# An antibody Fv against Treponema pallidum CheY

The target is chemotaxis protein CheY from Treponema pallidum: MISKQDFPTINDRVPAGQKPNGAPYRVLVVDDSMFVSKQIGQILTSEGYEVADTAVDGVDGVEKYKAMSPGVDLVTMDITMPKMDGITALEKILEFDKNAKVVIISALGKEELVKKALLLGAKNYIVKPLDRKKVLERIASVLK

The starting antibody Fv is: VH: EVTLKESGPALVKPTQTLTLTCTFSGFSLSTDGIGVGWIRQPPGKALEWLANIYSDGSKYYNPSLKNRLTISKDTSKNQVVLTMTNMDPVDTATYYCARVTRIGNDVWGQGTMVTVSS VL: DIQMTQSPSSLSASVGDRVTITCLASEDIGIFLAWYQQKPGKAPKLLIYAADLLESGVPSRFSGSGSGTDYTLTISSLQPEDFATYYCQQYSLSPLTFGGGTKVEIK

In silico complex, binder last:
């Protein structure tokens, strides 16, 4: 059915979400929007990542990271959330684990908050609206 | 306001040791993720990274200048010192210090010209 | 070591022109790429960090793009004050390395 000259099939490539040993990279998704968390989760699982858990705010995210450590390979962290924002959560995660790999999710027009996150030690960032190709590219760059 | 300023000799003879001091203000080397680096630029040529020192005391050197460079800091004086041994006329350049952050070299000193000639 | 190949080495342009400068890394450097502007007799000035984010006070006619190994600095409408030499720099892996520079000259 699928022509050899059209597209590679999924069966012909290693999904980006797999480590060299074949195990999935495990991602904690932190966002107060259920739609955004679901969207990120669908993008990740489509490329073989495992969504280890989701968290609904910065407090929840920090607690879950600590509880699963060292079992989390990457965190996606929304900036604006109730109770504890993503910048504060980033700081607390890095205080706990200086090697934590955190990718910030930002609204358009929040460049100063993205700069602050990068200065604190975030490894990458993604600006909404979420683009599947861009999300996967930015996450894969951090895990190399 | 963040500033850095280089000081040291304008003229050095071949084989001598160059000592450059970077004095800075508006930030501290006690802040995590902050450092000071040295970069040089021969007249009319590209920028060349020399060394970085970070707040945690870690140090990194350009391996092409192996064994010639030493970087140190005095956090209480807001100073970073670079020494470079066995100077040669090819080392003639403008020497810059710059603040190092996780987003690159965001603030630079004005630079100091060092001429190496007999 | 990561080599940074910058092109062109020089270009001539007129005020109002769109200018594009490229930088190629010898291996994947992710977002850890900066662009600097240097005017004669002056220190370099940070323009772009994290491949595509503008430093404070940098005019919006400057933009960065790229991923992996291929990066571009664009000036959408060249102004008289933009005649300078531009450098890319990777800060992904020690030793830190700069591109060879691109001199932007008046036509």
């Amino acid at each position: 059915m699928i022509s050899k000259q059209d597209f590679p099939t999924i069966n012909d490539r290693v999904p980006a979400g797999q480590k060299p040993n074949g195990a999935p990279y495990r991602v904690l998704v932190v966002d107060d929007s259920m739609f955004v968390s679901k969207q990120i989760g669908q993008i990740l699982t489509s490329e073989g990542y495992e969504v280890a858990d989701t968290a609904v705010d910065g407090v929840d995210g920090v607690e879950k990271y600590k509880a699963m450590s060292p079992g989390v390979d990457l965190v996606t962290m929304d900036i604006t959330m109730p109770k504890m924002d993503g910048i504060t959560a980033l700081e607390k995660i890095l205080e706990f684990d200086k090697n934590a790999k955190v990718v910030i999710i930002s609204a358009l027009g929040k460049e100063e908050l993205v700069k602050k996150a990068l200065l604190l030690g975030a490894k990458n960032y993604i600006v909404k609206p979420l683009d599947r190709k861009k999300v996967l590219e930015r996450i894969a760059s951090v895990l190399k | 306001e963040v500033t850095l300023k280089e000081s040291g000799p304008a003229l050095v003879k071949p084989t001598q040791t160059l000592t450059l001091t970077c004095t800075f203000s508006g930030f501290s080397l006690s802040t995590d993720g902050i450092g000071v680096g040295w970069i040089r630029q021969p007249p009319g040529k590209a920028l060349e990274w020399l060394a970085n020192i970070y707040s945690d005391g870690s140090k990194y050197y350009n391996p092409s200048l192996k064994n010639r460079l030493t970087i140190s800091k005095d956090t209480s004086k807001n100073q970073v010192v670079l020494t470079m041994t066995n100077m040669d006329p090819v080392d003639t350049a403008t020497y810059y210090c710059a603040r190092v952050t996780r987003i690159g070299n965001d603030v630079w000193g004005q630079g100091t010209m060092v001429t190496v000639s007999s | 070591d990561i080599q940074m190949t910058q092109s062109p080495s020089s270009l001539s342009a007129s005020v109002g022109d769109r200018v594009t400068i490229t930088c190629l890394a010898s291996e994947d450097i992710g977002i850890f790429l900066a662009w600097y502007q240097q005017k004669p007799g002056k220190a370099p000035k940070l323009l772009i960090y994290a491949a595509d984010l503008l430093e404070s006070g940098v005019p919006s006619r400057f933009s960065g793009s790229g991923s992996g190994t291929d990066y571009t600095l664009t000036i959408s409408s060249l102004q008289p004050e933009d005649f300078a030499t531009y450098y890319c720099q990777q800060y992904s892996l020690s030793p830190l390395t700069f591109g060879g520079g691109t001199k932007v000259e008046i036509k």

The site on CheY spans a helix running through E111 to L120, the following loop and strand (G121, K123, N124, Y125), and a second helix (E137, R138, S141) with K144 just beyond. Binder residues are marked HC or LC for heavy or light chain, and numbered sequentially along each.

At the start, HC R102, HC I103, LC Y49 and LC E55 meet the first helix, while other light-chain residues cover the strand and second helix. All structures and binding effects here come from computation, not measurement. Each round makes its replacements in the running best and is compared with it.

## CDR-L2 and the heavy-chain loops

Round 1. What impact does LC A50F have on binding strength?

Result: Predicted binding is about the same, so the replacement is not carried forward. In CDR-L2, alanine only grazes target L118 and Y125. Phenylalanine lies against target I2, K115, L118 and L119, and its backbone hydrogen-bonds to K115. The binder also sits differently, so these contacts are not simply additions to the old interface.

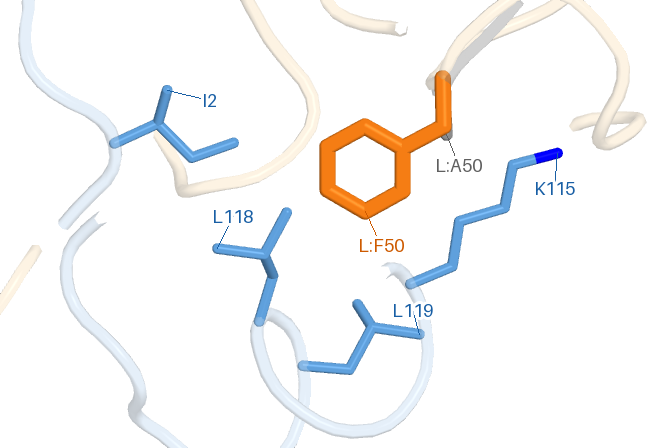
LC A50F with target I2, K115, L118 and L119, the old binder laid onto the new pose, with the old side chain gray, the new orange and target residues blue. Each close-up shows one of several predicted models, with close polar atoms joined by dashes; only those that persist from model to model count as bonds in the text.

Round 2. My colleague thinks HC I103Y with LC A50Y binds more poorly than the running best. Is that so?

Result: Yes, predicted binding is far weaker. HC I103 in CDR-H3 rests on target K115 and L119, and LC A50 lies near L118. With two tyrosines, the binder has no reliable placement. Crowding is plausible, but neither replacement can be blamed alone.

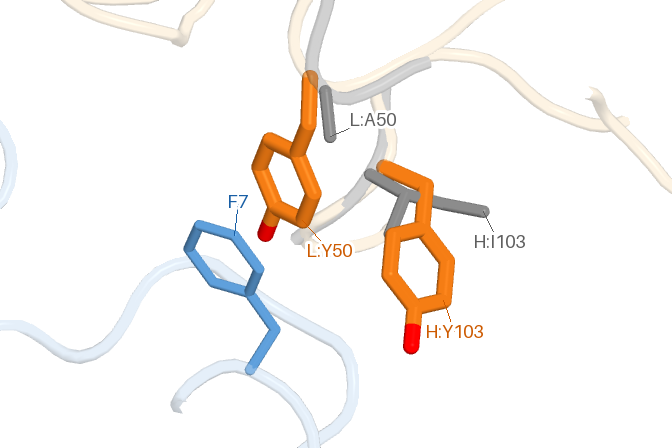
HC I103Y and LC A50Y with target F7, the old binder laid onto the new pose.

Round 3. What is the call on HC I34V: keep, cut or indifferent?

Result: Cut; modelled binding probably worsens. Neither side chain at this CDR-H1 position steadily touches the target, so contacts do not explain the result.

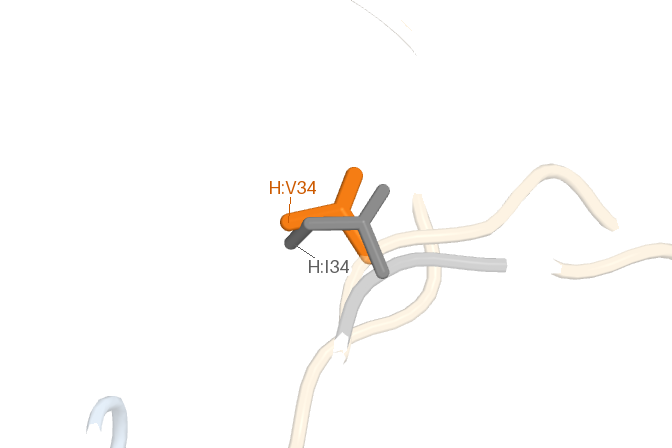
HC I34V, with no target residue close enough to draw.

Round 4. Does HC R102G impair binding?

Result: Yes, predicted binding is severely impaired. This CDR-H3 arginine lies across target L119, L120 and G121 and hydrogen-bonds to the backbone of L119. A long, positive donor suits the end of a helix, where carbonyls are often exposed. Glycine removes that reach and may loosen the loop, and no dependable pose emerges.

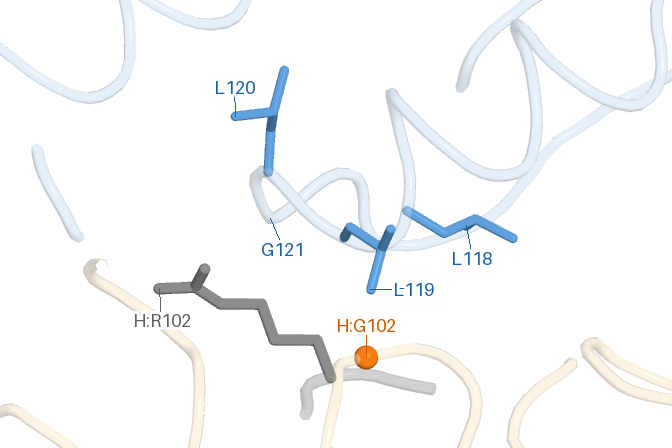
HC R102G with target L118, L119, L120 and G121.

Round 5. How does HC R102G together with HC N105T affect binding strength?

Result: Computed binding strength falls sharply. HC N105 has no steady target contact, the arginine's hold around target L119 is removed, and the pose becomes uncertain. Threonine evidently does not make up for the loss.

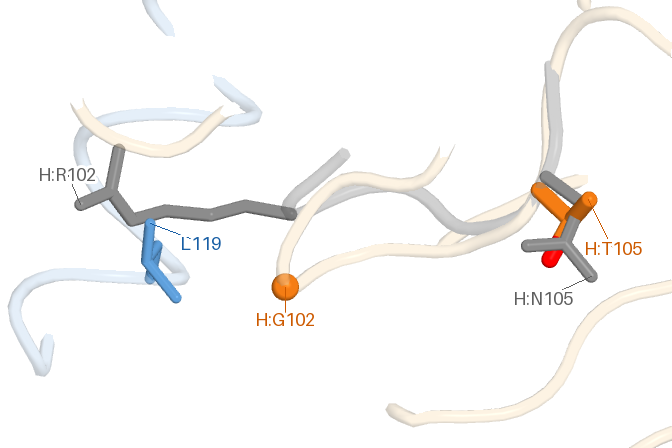
HC R102G and HC N105T with target L119, the old binder laid onto the new pose.

## Around target K115 and L119

Round 6. Is my colleague right that LC E55Y binds more poorly than the running best?

Result: Yes, it is predicted to bind far more poorly. The CDR-L2 glutamate forms a salt bridge with target K115, whereas the tyrosine variant finds no settled position. A neutral ring cannot supply that charge pairing, which is the likely cost.

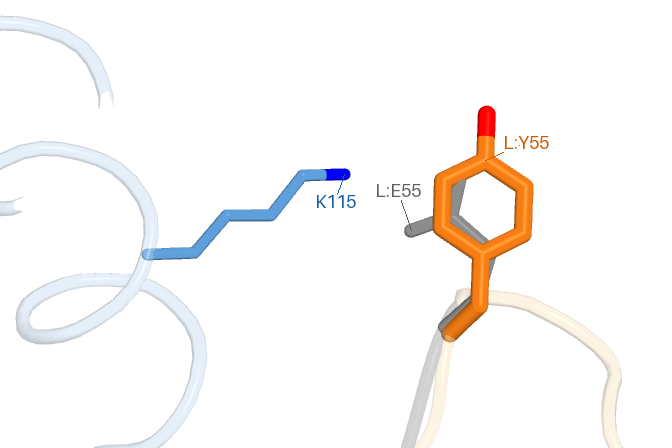
LC E55Y with target K115.

Round 7. Keep, cut or indifferent for HC S55P with HC I103T?

Result: Cut; expected binding is much worse. HC S55 in CDR-H2 makes no lasting contact, while HC I103 sits against target K115 and L119. The variant cannot be placed reliably. Smaller, polar threonine may cover that greasy surface poorly, or proline may distort its loop.

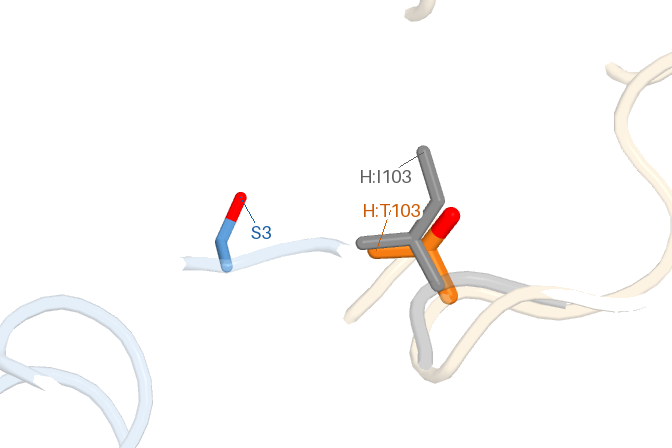
HC I103T with target S3, the old binder laid onto the new pose.

Round 8. Do LC G30N and LC A50S together impair binding?

Result: Yes, modelled binding suffers greatly. LC G30 in CDR-L1 just brushes target S141, as LC A50 does L118 and Y125, and the new pose is uncertain. These spots may have little room for polar groups, or the loop may need glycine's flexibility.

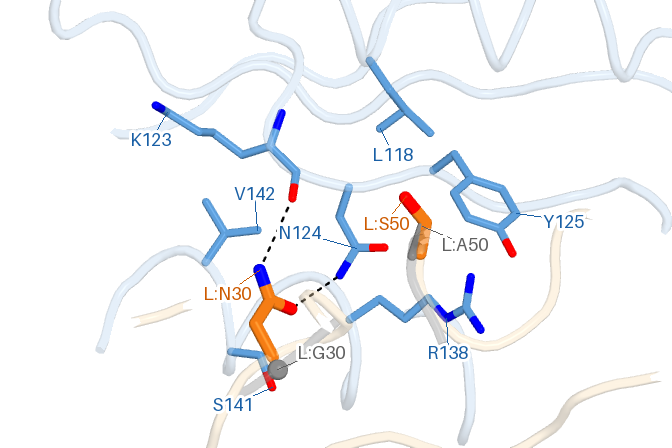
LC G30N and LC A50S with target residues including L118, Y125, R138 and S141.

Round 9. What does HC R102L do to binding strength?

Result: Predicted strength drops steeply, and no trustworthy pose remains. Leucine offers hydrophobic bulk, but its side chain cannot hydrogen-bond to the backbone of target L119 as arginine does. Bulk alone appears insufficient here.

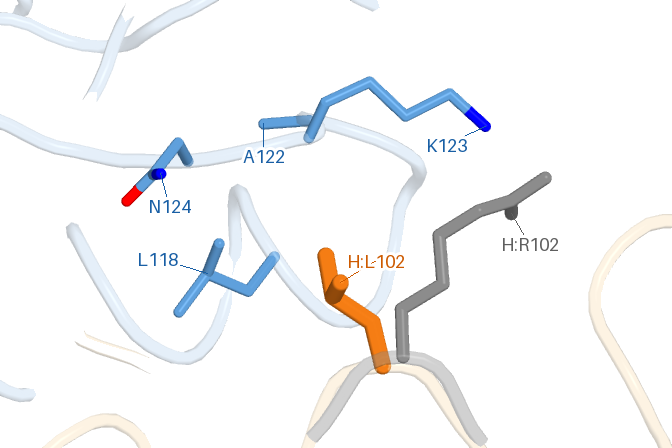
HC R102L with target L118, A122, K123 and N124, the old binder laid onto the new pose.

## CDR-L3 and the light-chain face

Round 10. My colleague expects LC S92E with LC L93G to bind more poorly than the running best. Do you agree?

Result: No, it is predicted to bind more strongly, and both replacements enter the running best. Neither CDR-L3 position holds a target contact before or after, so contacts offer no explanation. A change in loop shape or charge is possible.

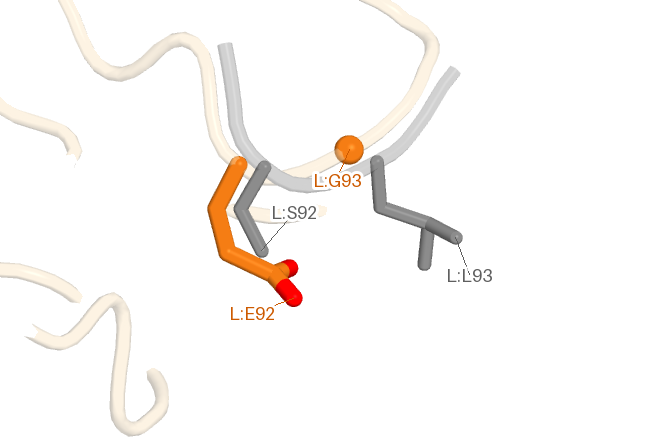
LC S92E and LC L93G, with no target residue close enough to draw.

Round 11. Is LC Y49W one to keep, cut or treat with indifference?

Result: Cut; computed binding is far worse. This framework tyrosine leans on target K115, and with tryptophan the binder has no clear placement. The larger ring system may not fit against the helix.

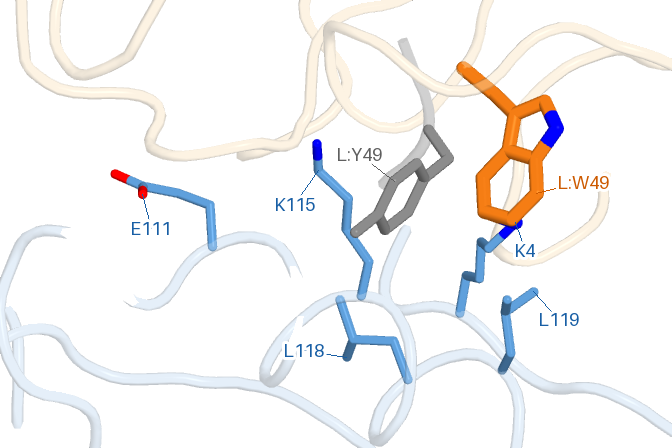
LC Y49W with target K4, E111, K115, L118 and L119.

Round 12. Does combining LC A50I with LC L53M impair binding?

Result: Yes, predicted binding is much weaker. In the running best, the backbone of LC A50 hydrogen-bonds to target Y125, and LC L53 rests on the same tyrosine. The variant gives no dependable pose. Branched isoleucine, flexible methionine or both may disturb this fit.

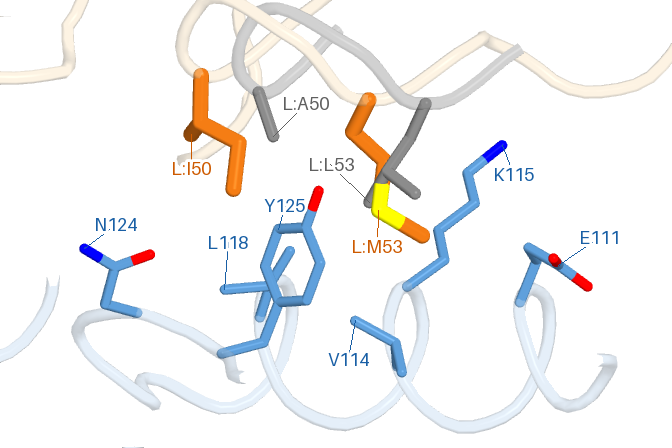
LC A50I and LC L53M with target residues including V114, L118, N124 and Y125.

## The rim and the loops beyond it

Round 13. What is the impact of HC Y54D with LC F32Y on binding strength?

Result: Modelled strength rises slightly, and both are carried forward. HC position 54 has no steady contact either way, and LC Y32 skims target K123 just as phenylalanine does. Elsewhere, LC D28 regains the salt bridge to target K144 seen at the start. That may help, though neither replacement can be credited alone.

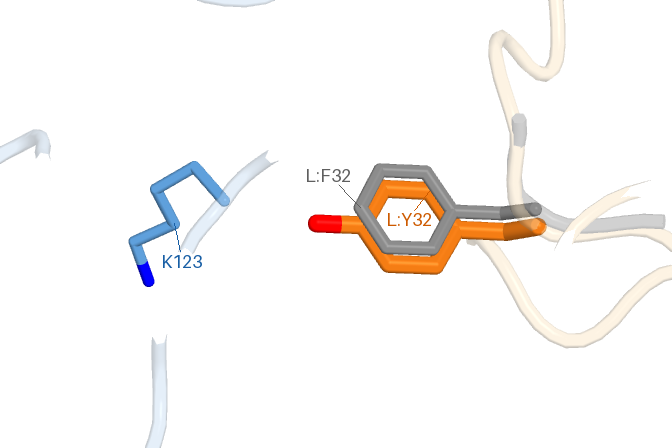
LC F32Y with target K123.

Round 14. Is it true, as my colleague thinks, that HC Y60H binds more poorly than the running best?

Result: No, predicted binding is slightly stronger, and the histidine stays. Neither residue at this CDR-H2 position steadily meets the target, leaving the small gain unexplained.

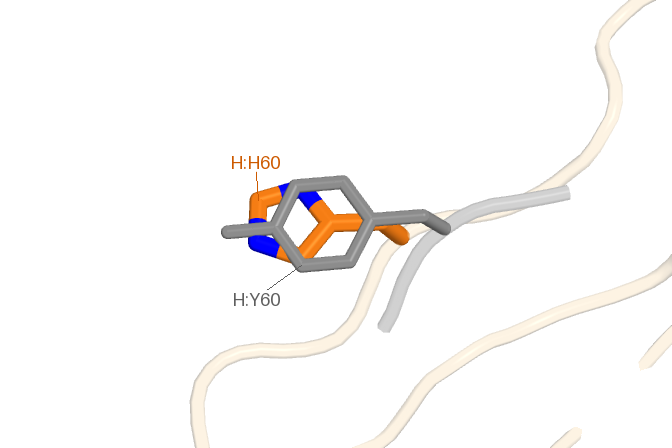
HC Y60H, with no target residue close enough to draw.

Round 15. What is your call on LC S94P: keep, cut or indifferent?

Result: Keep; expected binding improves, giving a new running best. Neither serine nor proline makes a lasting target contact. Proline restricts the backbone and might steady CDR-L3, but the contacts do not show a cause.

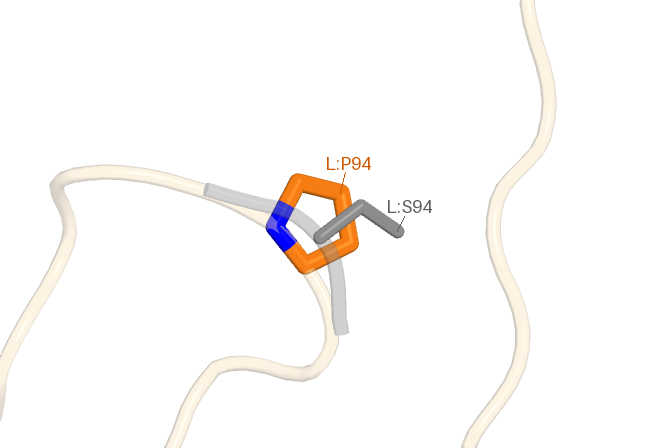
LC S94P, with no target residue close enough to draw.

## CDR-H3 at the helix end

Round 16. Do HC D54N and HC R102N together impair binding?

Result: Yes, computed binding weakens. HC position 54 still has no steady contact. Arginine at HC 102 now hydrogen-bonds to the backbones of target L119 and L120 and reaches G121, whereas asparagine bonds and packs only with L119. Packing is also lost between HC T101 and target L119, HC I103 and target K115, and LC D28 and target K144. The shorter donor seems a partial substitute, although its effect is not isolated.

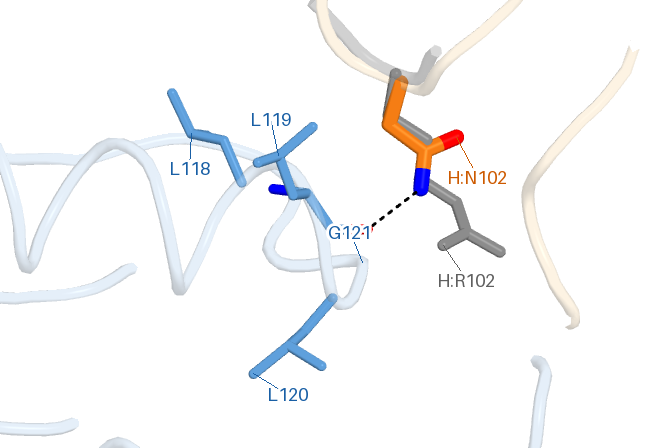
HC R102N with target L118, L119, L120 and G121.

Round 17. How does HC R102G affect binding strength in the present running best?

Result: Predicted strength again falls sharply. Without arginine's hydrogen bonds and packing along target L119 to G121, no reliable pose appears. The replacements gathered elsewhere do not make it dispensable.

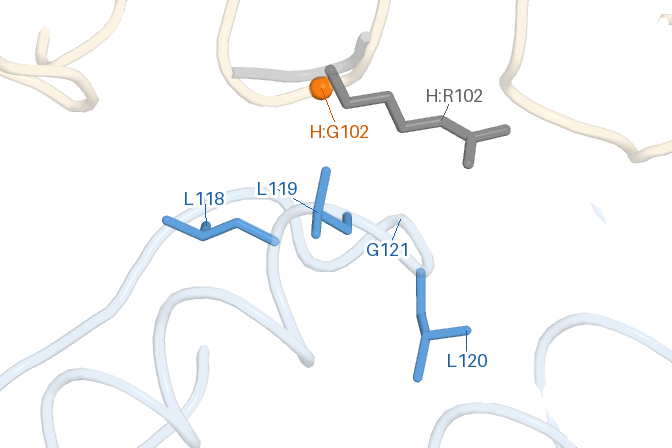
HC R102G with target L118, L119, L120 and G121.

## The whole interface

The best design overall comes from round 15 and carries HC Y54D and Y60H with LC F32Y, S92E, L93G and S94P. It is predicted to bind far better than the start, through a confidently modelled interface.

Its sequence is: VH: EVTLKESGPALVKPTQTLTLTCTFSGFSLSTDGIGVGWIRQPPGKALEWLANIDSDGSKHYNPSLKNRLTISKDTSKNQVVLTMTNMDPVDTATYYCARVTRIGNDVWGQGTMVTVSS VL: DIQMTQSPSSLSASVGDRVTITCLASEDIGIYLAWYQQKPGKAPKLLIYAADLLESGVPSRFSGSGSGTDYTLTISSLQPEDFATYYCQQYEGPPLTFGGGTKVEIK

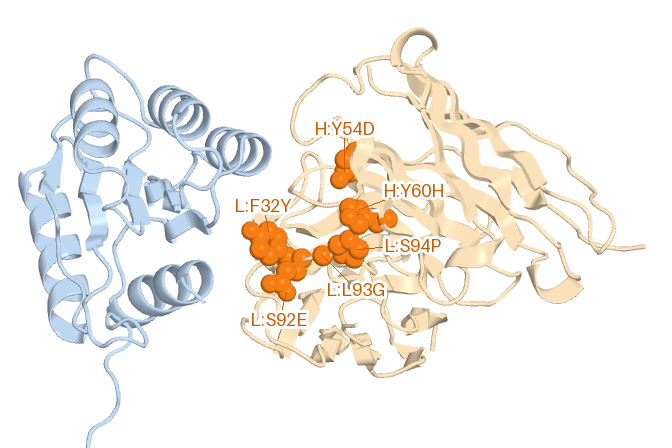
The final complex, with the target pale blue, the binder pale orange and side chains that differ from the start as orange spheres.

The predictions favor a long hydrogen-bond donor, arginine, at HC 102 against the helix end, with HC T101 and hydrophobic HC I103 covering target L119. Around target K115, they favor an acid at LC 55 and tyrosine at LC 49. Target Y125 takes packing from LC L53 and a hydrogen bond from LC D52. The acids LC D52 and LC D28 pair with target R138 and K144, while LC S56 and LC S67 hydrogen-bond to target E112 and E137, though these binder positions go untested.

The predicted gains come from positions with little or no direct contact, in CDR-L3, CDR-H2 and possibly CDR-L1. The predictions argue against shortening HC R102, swapping the charge of LC E55 for a ring, or enlarging LC Y49. They also suggest caution at HC I103 and LC G30, A50 and L53, where the losses all come from paired replacements.